Side-chain substitutions in an antibody Fv modelled against a CarD-like protein

The starting design was an antibody Fv with no reliably predicted position on its target, a CarD-like/TRCF domain protein from Actinomycetes.

Target sequence: MAQGDLTVRVPAENAEYVGVRDVVGQEGLDKVFQVLRAPHTEEPTNWSRRYKANLEKLASGDVNKVAEVVRDLWRRDQERGLSAGEKRMLAKARQILVGELALAESTDDAKAETILDEVLAAAS

Starting design: VH: QVQLVQSGAEVKKPGASVKVSCKAFGYTFTHSPIHWVRQAPGQGLEWVGWISPYSGTTRYAQKFQGRVTMTRDTSISTAYMELSRLRSDDTAVYYCARRIMLIELRSSSWGQGTMVTVSS VL: DIQMTQSPSSVSASVGDRVTIACQASQYINKHLNWYQQRPGKAPQLLIYAANKLKSGVPSRFSGSGSGTDFTLTINSLQPEDFATYYCQQDKGSPETFGGGTKLEIK

The two are predicted to dock like this:
Amino acid sequence: MAQGDLTVRVPAENAEYVGVRDVVGQEGLDKVFQVLRAPHTEEPTNWSRRYKANLEKLASGDVNKVAEVVRDLWRRDQERGLSAGEKRMLAKARQILVGELALAESTDDAKAETILDEVLAAAS
Amino acid sequence: QVQLVQSGAEVKKPGASVKVSCKAFGYTFTHSPIHWVRQAPGQGLEWVGWISPYSGTTRYAQKFQGRVTMTRDTSISTAYMELSRLRSDDTAVYYCARRIMLIELRSSSWGQGTMVTVSS
Amino acid sequence: DIQMTQSPSSVSASVGDRVTIACQASQYINKHLNWYQQRPGKAPQLLIYAANKLKSGVPSRFSGSGSGTDFTLTINSLQPEDFATYYCQQDKGSPETFGGGTKLEIK
Repeated sequence: MAQGDLTVRVPAENAEYVGVRDVVGQEGLDKVFQVLRAPHTEEPTNWSRRYKANLEKLASGDVNKVAEVVRDLWRRDQERGLSAGEKRMLAKARQILVGELALAESTDDAKAETILDEVLAAAS
Repeated sequence: QVQLVQSGAEVKKPGASVKVSCKAFGYTFTHSPIHWVRQAPGQGLEWVGWISPYSGTTRYAQKFQGRVTMTRDTSISTAYMELSRLRSDDTAVYYCARRIMLIELRSSSWGQGTMVTVSS
Repeated sequence: DIQMTQSPSSVSASVGDRVTIACQASQYINKHLNWYQQRPGKAPQLLIYAANKLKSGVPSRFSGSGSGTDFTLTINSLQPEDFATYYCQQDKGSPETFGGGTKLEIK
């Protein structure tokens, strides 16, 4: 975009900044909710491989991967229950996701946790 | 179909504790939070706190910090509110409420209330 | 904490009248504002959520408006069953504080 490449950082920044924060926040939030609602595909059947896969997602720094861990462990807990290690992993994953949701919604972690649990329950 | 049934009225002396129960019917207990709200005779509504039945996470109004404990037993779909070191100004009806906050699902169900009277 | 100031504390009106009730938040709460109706001896019931959305089953004579810090509940053409106490409540964050209430009495 010729009018805005170097000078453009300023126009793109200025032209959309009132709406860009809301759009980026909303798009990121919508994506997380899409992940939480998605019908689950297959997990590794082996407990050890499943646990390791979830650890890698949490280490990724990707909030959408954290959402996958929360979704998958929450659904497993509803159907079968979780091991002690999986309970601890879910608790940590939830804490991370709740923090990100609270920031995105400009609210506290209590409301964010309520919203998270309601989204998960509605998808099940 | 959703119903919250609370324990019966209680009369307590100052300094005692009271534990009110709230049993949930007609939905999966762990899927939505339970709020506790009280109302002194002739007065307005006052939010006490809430609990997530899934995680056990709680949040209390500052006024009640250190005196209130909210717990739940998921095996019997029951939430509890315990208030300690009771004073005469704790005399109130205590309500539990299930409130869904997502706009597309927004609903509200309240227990019948539990009268707690604190008198010397 | 977010304080909710509700006015008037009481109002006398006749069946058929139009009544407005105001609610003001001490901080910006966007549209995170609910209205409840409470009849004597009963638990509160949700009327309006998100400032202006009617809960299913609530008569259309009830309406809500406002955003930010200033909110209004309007009841058009009062009916006998509308004589009750009305509360606003913010749910932007914890504690989810209530207004002091407005008692609507028959004139």

All structures and changes in binding were computed, and none was confirmed by measurement. Each step was compared with the baseline, the best design up to that point. Binder residues are marked HC (heavy chain) or LC (light chain), and unmarked residues belong to the target. Numbering is sequential along each chain.

Step 1. The substitution was S to R at position 52 of the HC, in CDR-H2. Without a settled pose, the serine had no assignable partners. The predicted effect was negative. The arginine variant could not be placed reliably either, leaving the cause unclear.

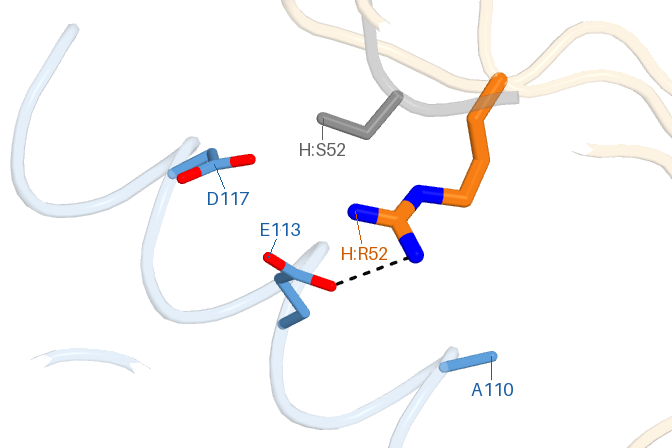
HC S to R at position 52, with the old side chain gray, the new one orange, and target A110, E113 and D117 blue. Throughout, dashed lines are the polar contacts of just the one model drawn; some don't hold up in repeat predictions, and the text doesn't count them.

Step 2. In CDR-H1, the substitution was H to Y at position 31 of the HC, whose contacts were likewise unknown. The variant came out behind in the prediction. Its placement remained uncertain, and the starting design stayed the baseline.

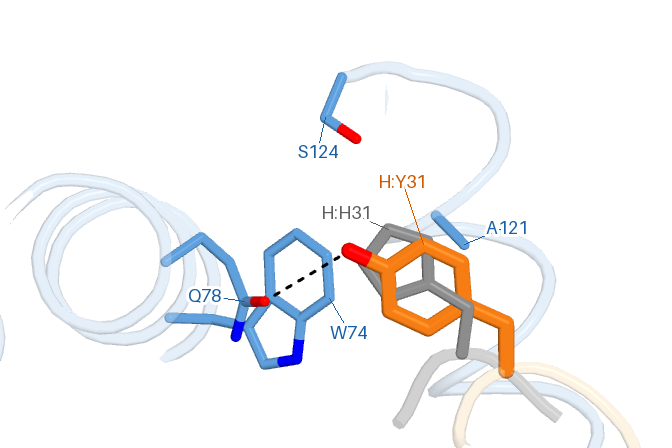
HC H to Y at position 31, with target W74, Q78 and A121.

Step 3. In CDR-L3, the substitution was G to T at position 93 of the LC, where the glycine had no defined partners. The modelled interface improved greatly, and this variant became the baseline. The Fv now took a well-defined pose, with LC T93 resting against T107. Besides adding contact surface, the branched threonine may have steadied a loop that glycine left flexible.

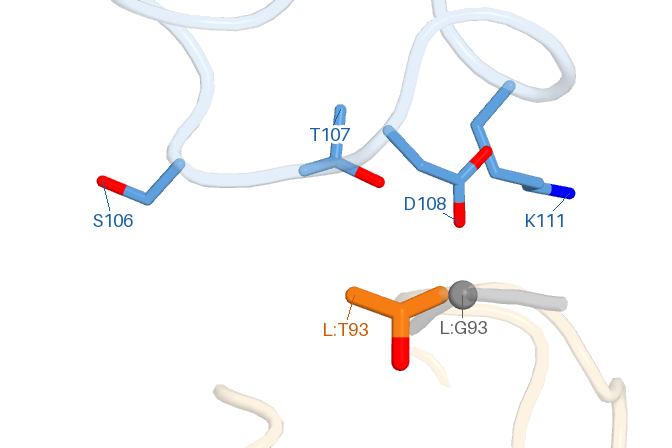
LC G to T at position 93, with target S106, T107 and D108.

Step 4. The substitution S to R at position 52 of the HC was repeated on this baseline, where the serine hydrogen-bonded to E113. It was computed to be strongly unfavorable, and the pose became uncertain again. Although arginine complements glutamate in charge, it was probably too bulky here.

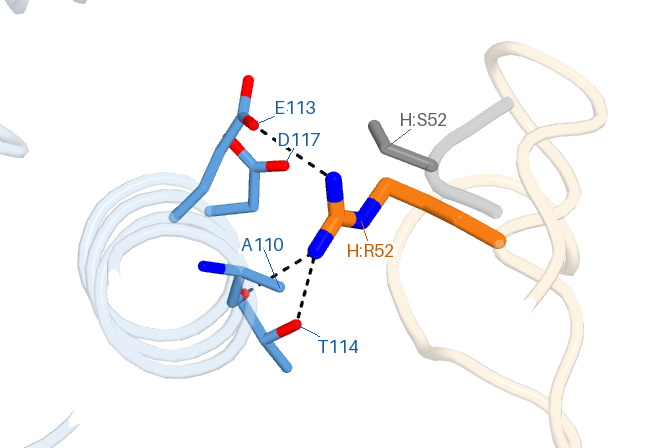
HC S to R at position 52, with target A110, E113, T114 and D117.

Step 5. The next substitution was S to D at position 55 of the HC, a second CDR-H2 serine hydrogen-bonded to E113. The modelled interface deteriorated sharply, and no dependable pose remained. Putting a carboxylate in place of a hydrogen-bond donor probably created repulsion with the glutamate.

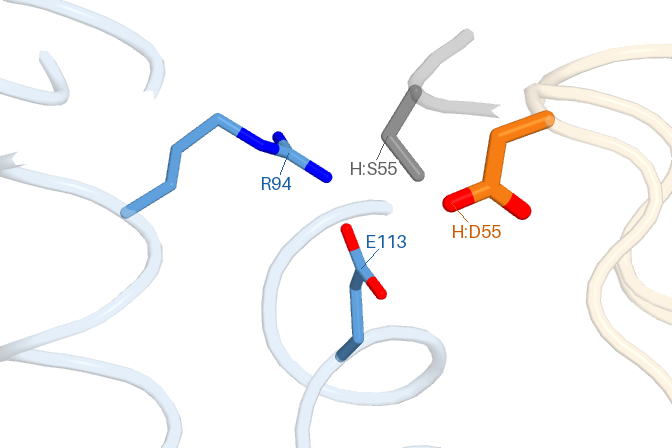
HC S to D at position 55, with target R94 and E113.

Step 6. Two substitutions were combined: W to F at position 50 of the HC and E to Y at position 96 of the LC. The CDR-H2 tryptophan had touched A110 and E113 and hydrogen-bonded to T114, while the CDR-L3 glutamate formed a salt bridge with K111. The predicted effect was roughly neutral, and the baseline stood. HC F50 kept only the A110 contact. LC Y96 hydrogen-bonded to D108 and the K111 backbone, and LC H32 engaged E105 through T107, while HC R59, LC D91 and LC K92 lost contacts. Gains and losses may have cancelled.

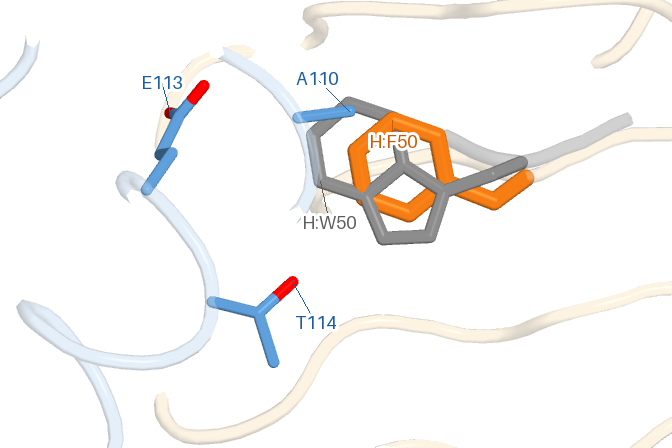
HC W to F at position 50, with target A110, E113 and T114.

Step 7. This step paired R to M at position 99 of the HC with K to N at position 31 of the LC. The CDR-H3 arginine had sat near the similarly charged K111, and the CDR-L1 lysine made no lasting target contact. The pair came out far ahead in the prediction, and both were carried forward. HC M99 only grazed E118, LC N31 had no consistent partner, and HC M101 gained packing against I115. Relief of charge repulsion was a plausible reason, although neither substitution was tested alone.

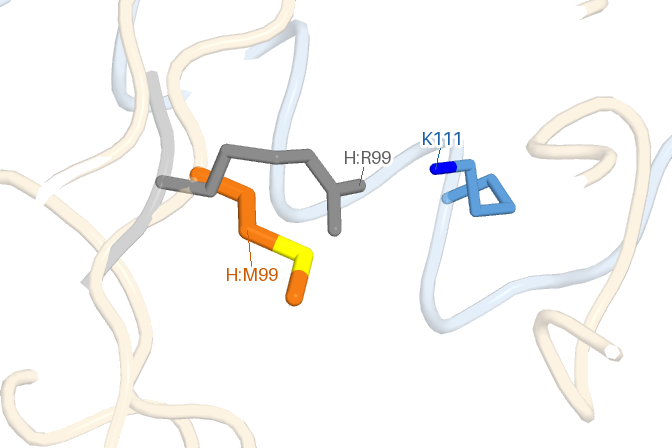
HC R to M at position 99, with target K111.

Step 8. On the new baseline, S to R at position 52 of the HC again replaced the serine bonded to E113. The predicted effect was strongly negative. The arginine formed a salt bridge with E113 and hydrogen bonds to T114 and the A110 backbone, but HC W50 lost E113 and T114, and HC Y54 lost W74. The long side chain apparently made its contacts by displacing its aromatic neighbors.

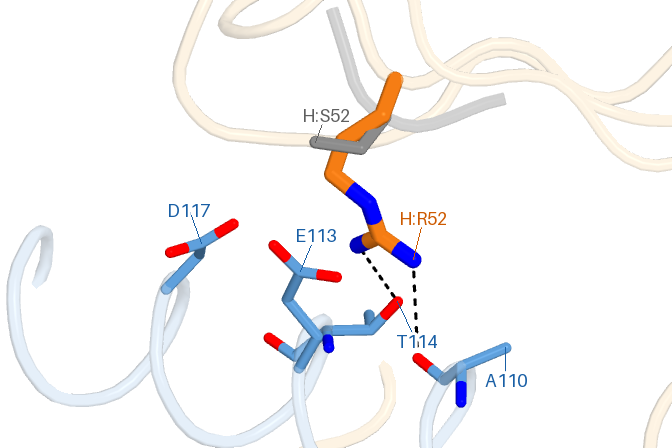
HC S to R at position 52, beside target A110, E113, T114 and D117.

Step 9. The substitution D to P at position 91 of the LC altered a CDR-L3 residue whose backbone hydrogen-bonded to K111. The variant came out far behind in the prediction and had no settled pose. Proline restricts backbone geometry and may have distorted the loop.

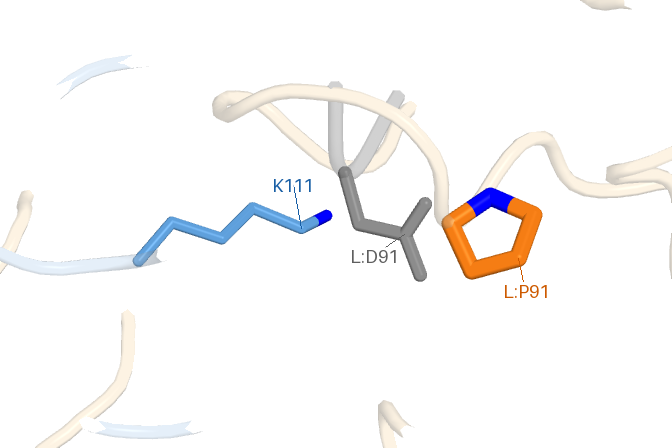
LC D to P at position 91, with target K111.

Step 10. In CDR-H3, the substitution was L to I at position 102 of the HC. The leucine had lain against E118 and V119, with its backbone hydrogen-bonded to E118. The modelled interface deteriorated. Isoleucine held E118 but lost V119, and HC M101 lost I115, suggesting that branching nearer the backbone fitted this helix less well.

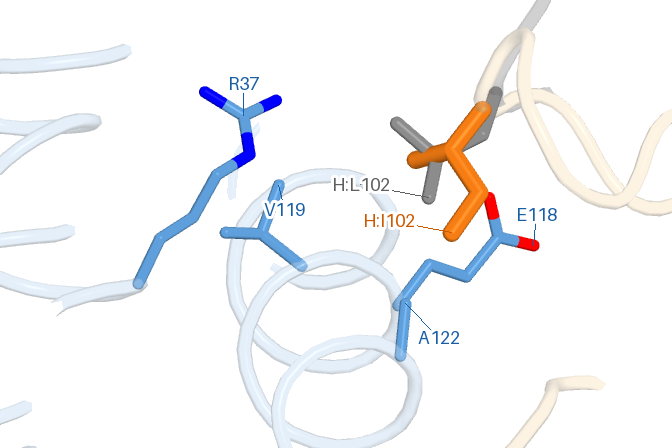
HC L to I at position 102, with target R37, E118, V119 and A122.

Step 11. CDR-H2 of the HC received S to N at position 52 and T to E at position 57. The serine had hydrogen-bonded to E113, which the threonine only brushed. The pair was computed to be strongly unfavorable. HC N52 bonded to E113 and D117, and HC E57 lay against E113, but HC W50 lost E113 and T114, and HC I100 lost E118. Crowding, added negative charge beside E113, or both could have been responsible.

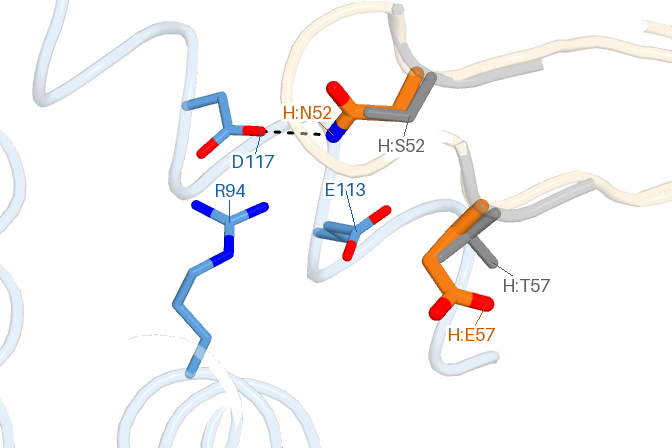
HC S to N at position 52 and T to E at position 57, with target R94, E113 and D117.

Step 12. The substitution H to Y at position 31 of the HC was repeated, with the histidine now touching W74 and A121 and hydrogen-bonding to Q78. The predicted effect was negative. Tyrosine preserved the packing but lost the hydrogen bond, probably because its polar group lies farther out than histidine's ring nitrogens.

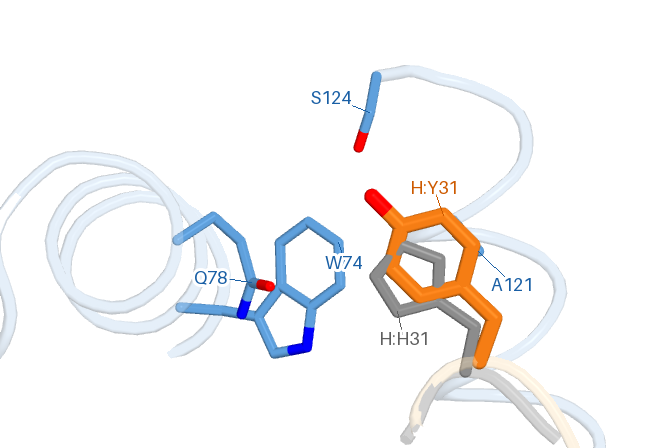
HC H to Y at position 31, beside target W74, Q78 and A121.

Step 13. The HC received H to N at position 31 and M to F at position 101. The histidine had contacted W74, Q78 and A121, and the CDR-H3 methionine lay across K111, T114 and I115. The modelled interface deteriorated markedly. HC N31 retained only A121, while HC F101 lost T114 but kept its backbone bond to E118. HC I100 and LC E96 also lost packing. Either the smaller amide or the rigid ring may have spoiled the fit.

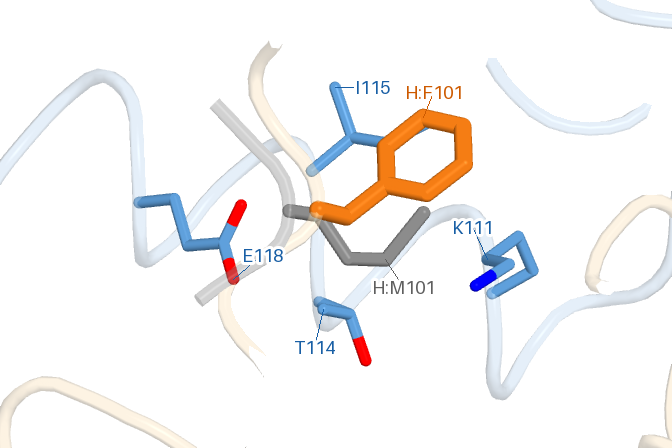
HC M to F at position 101, with target K111, T114, I115 and E118.

Step 14. In CDR-L3, S to D at position 94 of the LC replaced a serine that hydrogen-bonded to D108 through both backbone and side chain. The predicted effect was strongly negative, and the Fv could no longer be placed reliably. Repulsion between the two aspartates was the likely cause.

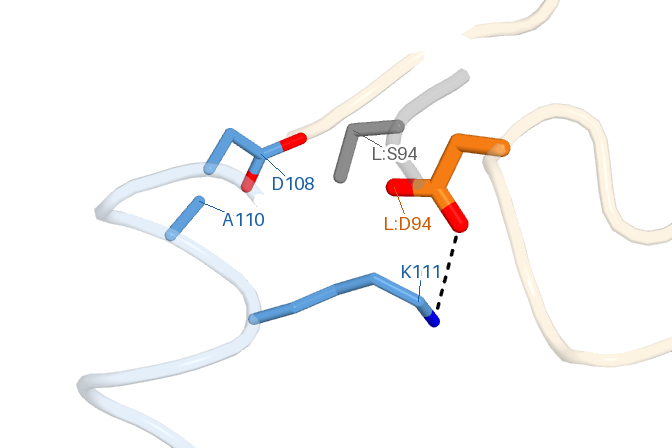
LC S to D at position 94, with target D108, A110 and K111.

Step 15. The substitution E to D at position 96 of the LC shortened a side chain that both lay against K111 and formed a salt bridge with it. It was computed to be favorable and entered the baseline. The salt bridge persisted, though the packing and the LC D91 backbone bond to K111 disappeared. The shorter acid may have paired with less strain, but the contacts alone did not explain the gain.

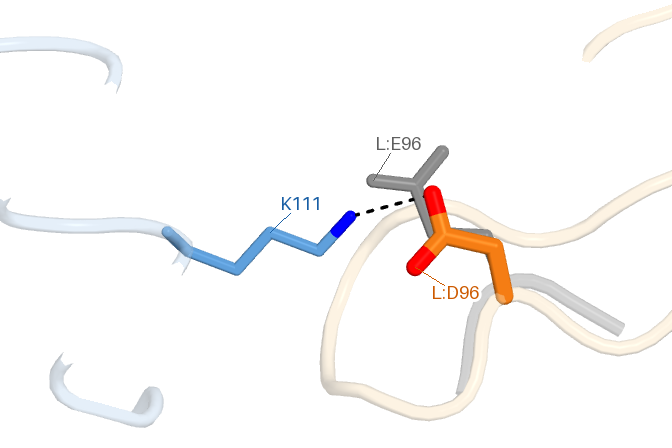
LC E to D at position 96, with target K111.

Step 16. The substitution L to G at position 102 of the HC removed the side chain touching E118 and V119. The variant came out behind in the prediction. Glycine kept no stable contact, even through its backbone, although HC R59 gained packing against A110. The leucine had probably helped hold CDR-H3 against the helix.

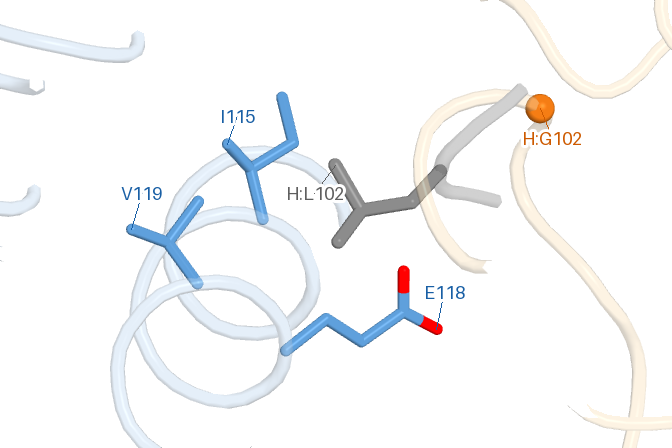
HC L to G at position 102, with target I115, E118 and V119.

Step 17. The HC received Y to R at position 54 and L to I at position 105. The CDR-H2 tyrosine had nestled against W74, L90 and R94 and hydrogen-bonded to D77, whereas the CDR-H3 leucine scarcely reached A122. The modelled interface deteriorated greatly. HC R54 formed salt bridges with E113 and D117 but approached the positive R94, and HC I105 had no regular partner. HC W50 and HC S52 lost their hydrogen bonds. Losing the aromatic ring seemed the likelier cause, though the substitutions were not separated.

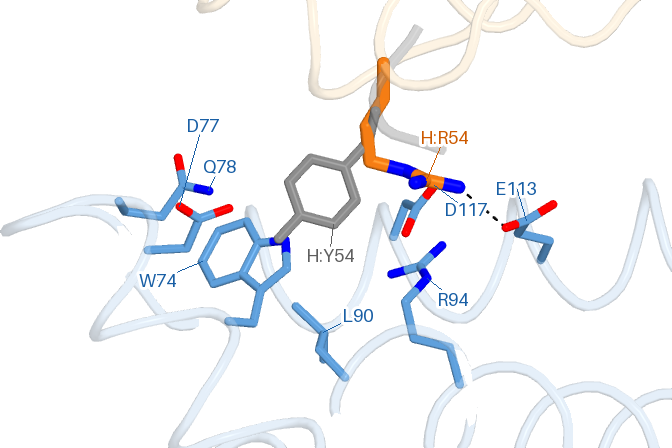
HC Y to R at position 54, with target W74, D77, R94, E113 and D117.

The best design was the baseline from step 15, far ahead of the start in the prediction. It carried R to M at position 99 of the HC and, in the LC, K to N at position 31, G to T at position 93 and E to D at position 96.

Final design: VH: QVQLVQSGAEVKKPGASVKVSCKAFGYTFTHSPIHWVRQAPGQGLEWVGWISPYSGTTRYAQKFQGRVTMTRDTSISTAYMELSRLRSDDTAVYYCARMIMLIELRSSSWGQGTMVTVSS VL: DIQMTQSPSSVSASVGDRVTIACQASQYINNHLNWYQQRPGKAPQLLIYAANKLKSGVPSRFSGSGSGTDFTLTINSLQPEDFATYYCQQDKTSPDTFGGGTKLEIK

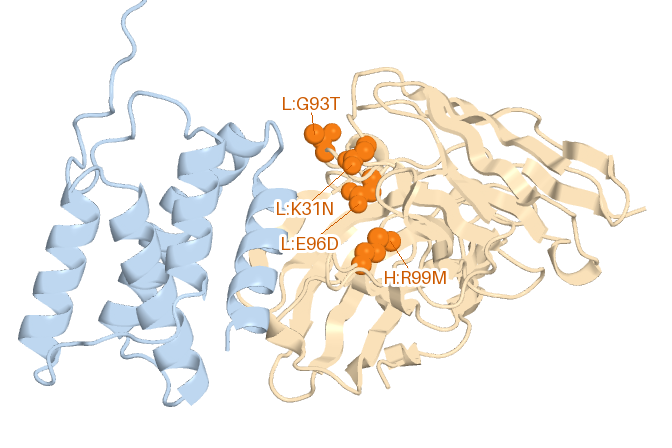
The final complex, with the target pale blue, the binder pale orange, and side chains that differ from the start as orange spheres.

Against this largely acidic helix and its preceding loop, the predictions favored small hydroxyl side chains: HC S52 and HC S55 at E113, LC S94 at D108, and LC T93 against T107. They favored rings at HC H31 and HC Y54, beside W74, and flexible hydrophobic chains at HC M101 and HC L102, whose backbones bonded to E118. HC W50 covered A110, E113 and T114. Charge pairs completed the modelled interface, with LC D96 at K111 and, though never varied, HC R59 at D108 and D109 and HC E104 at R37.

The predictions disfavored acids facing D108 or E113, bulk at HC position 52, proline at LC position 91, glycine at LC position 93 or HC position 102, and probably positive charge near K111. New salt bridges brought no predicted benefit when they came at the expense of neighboring packing.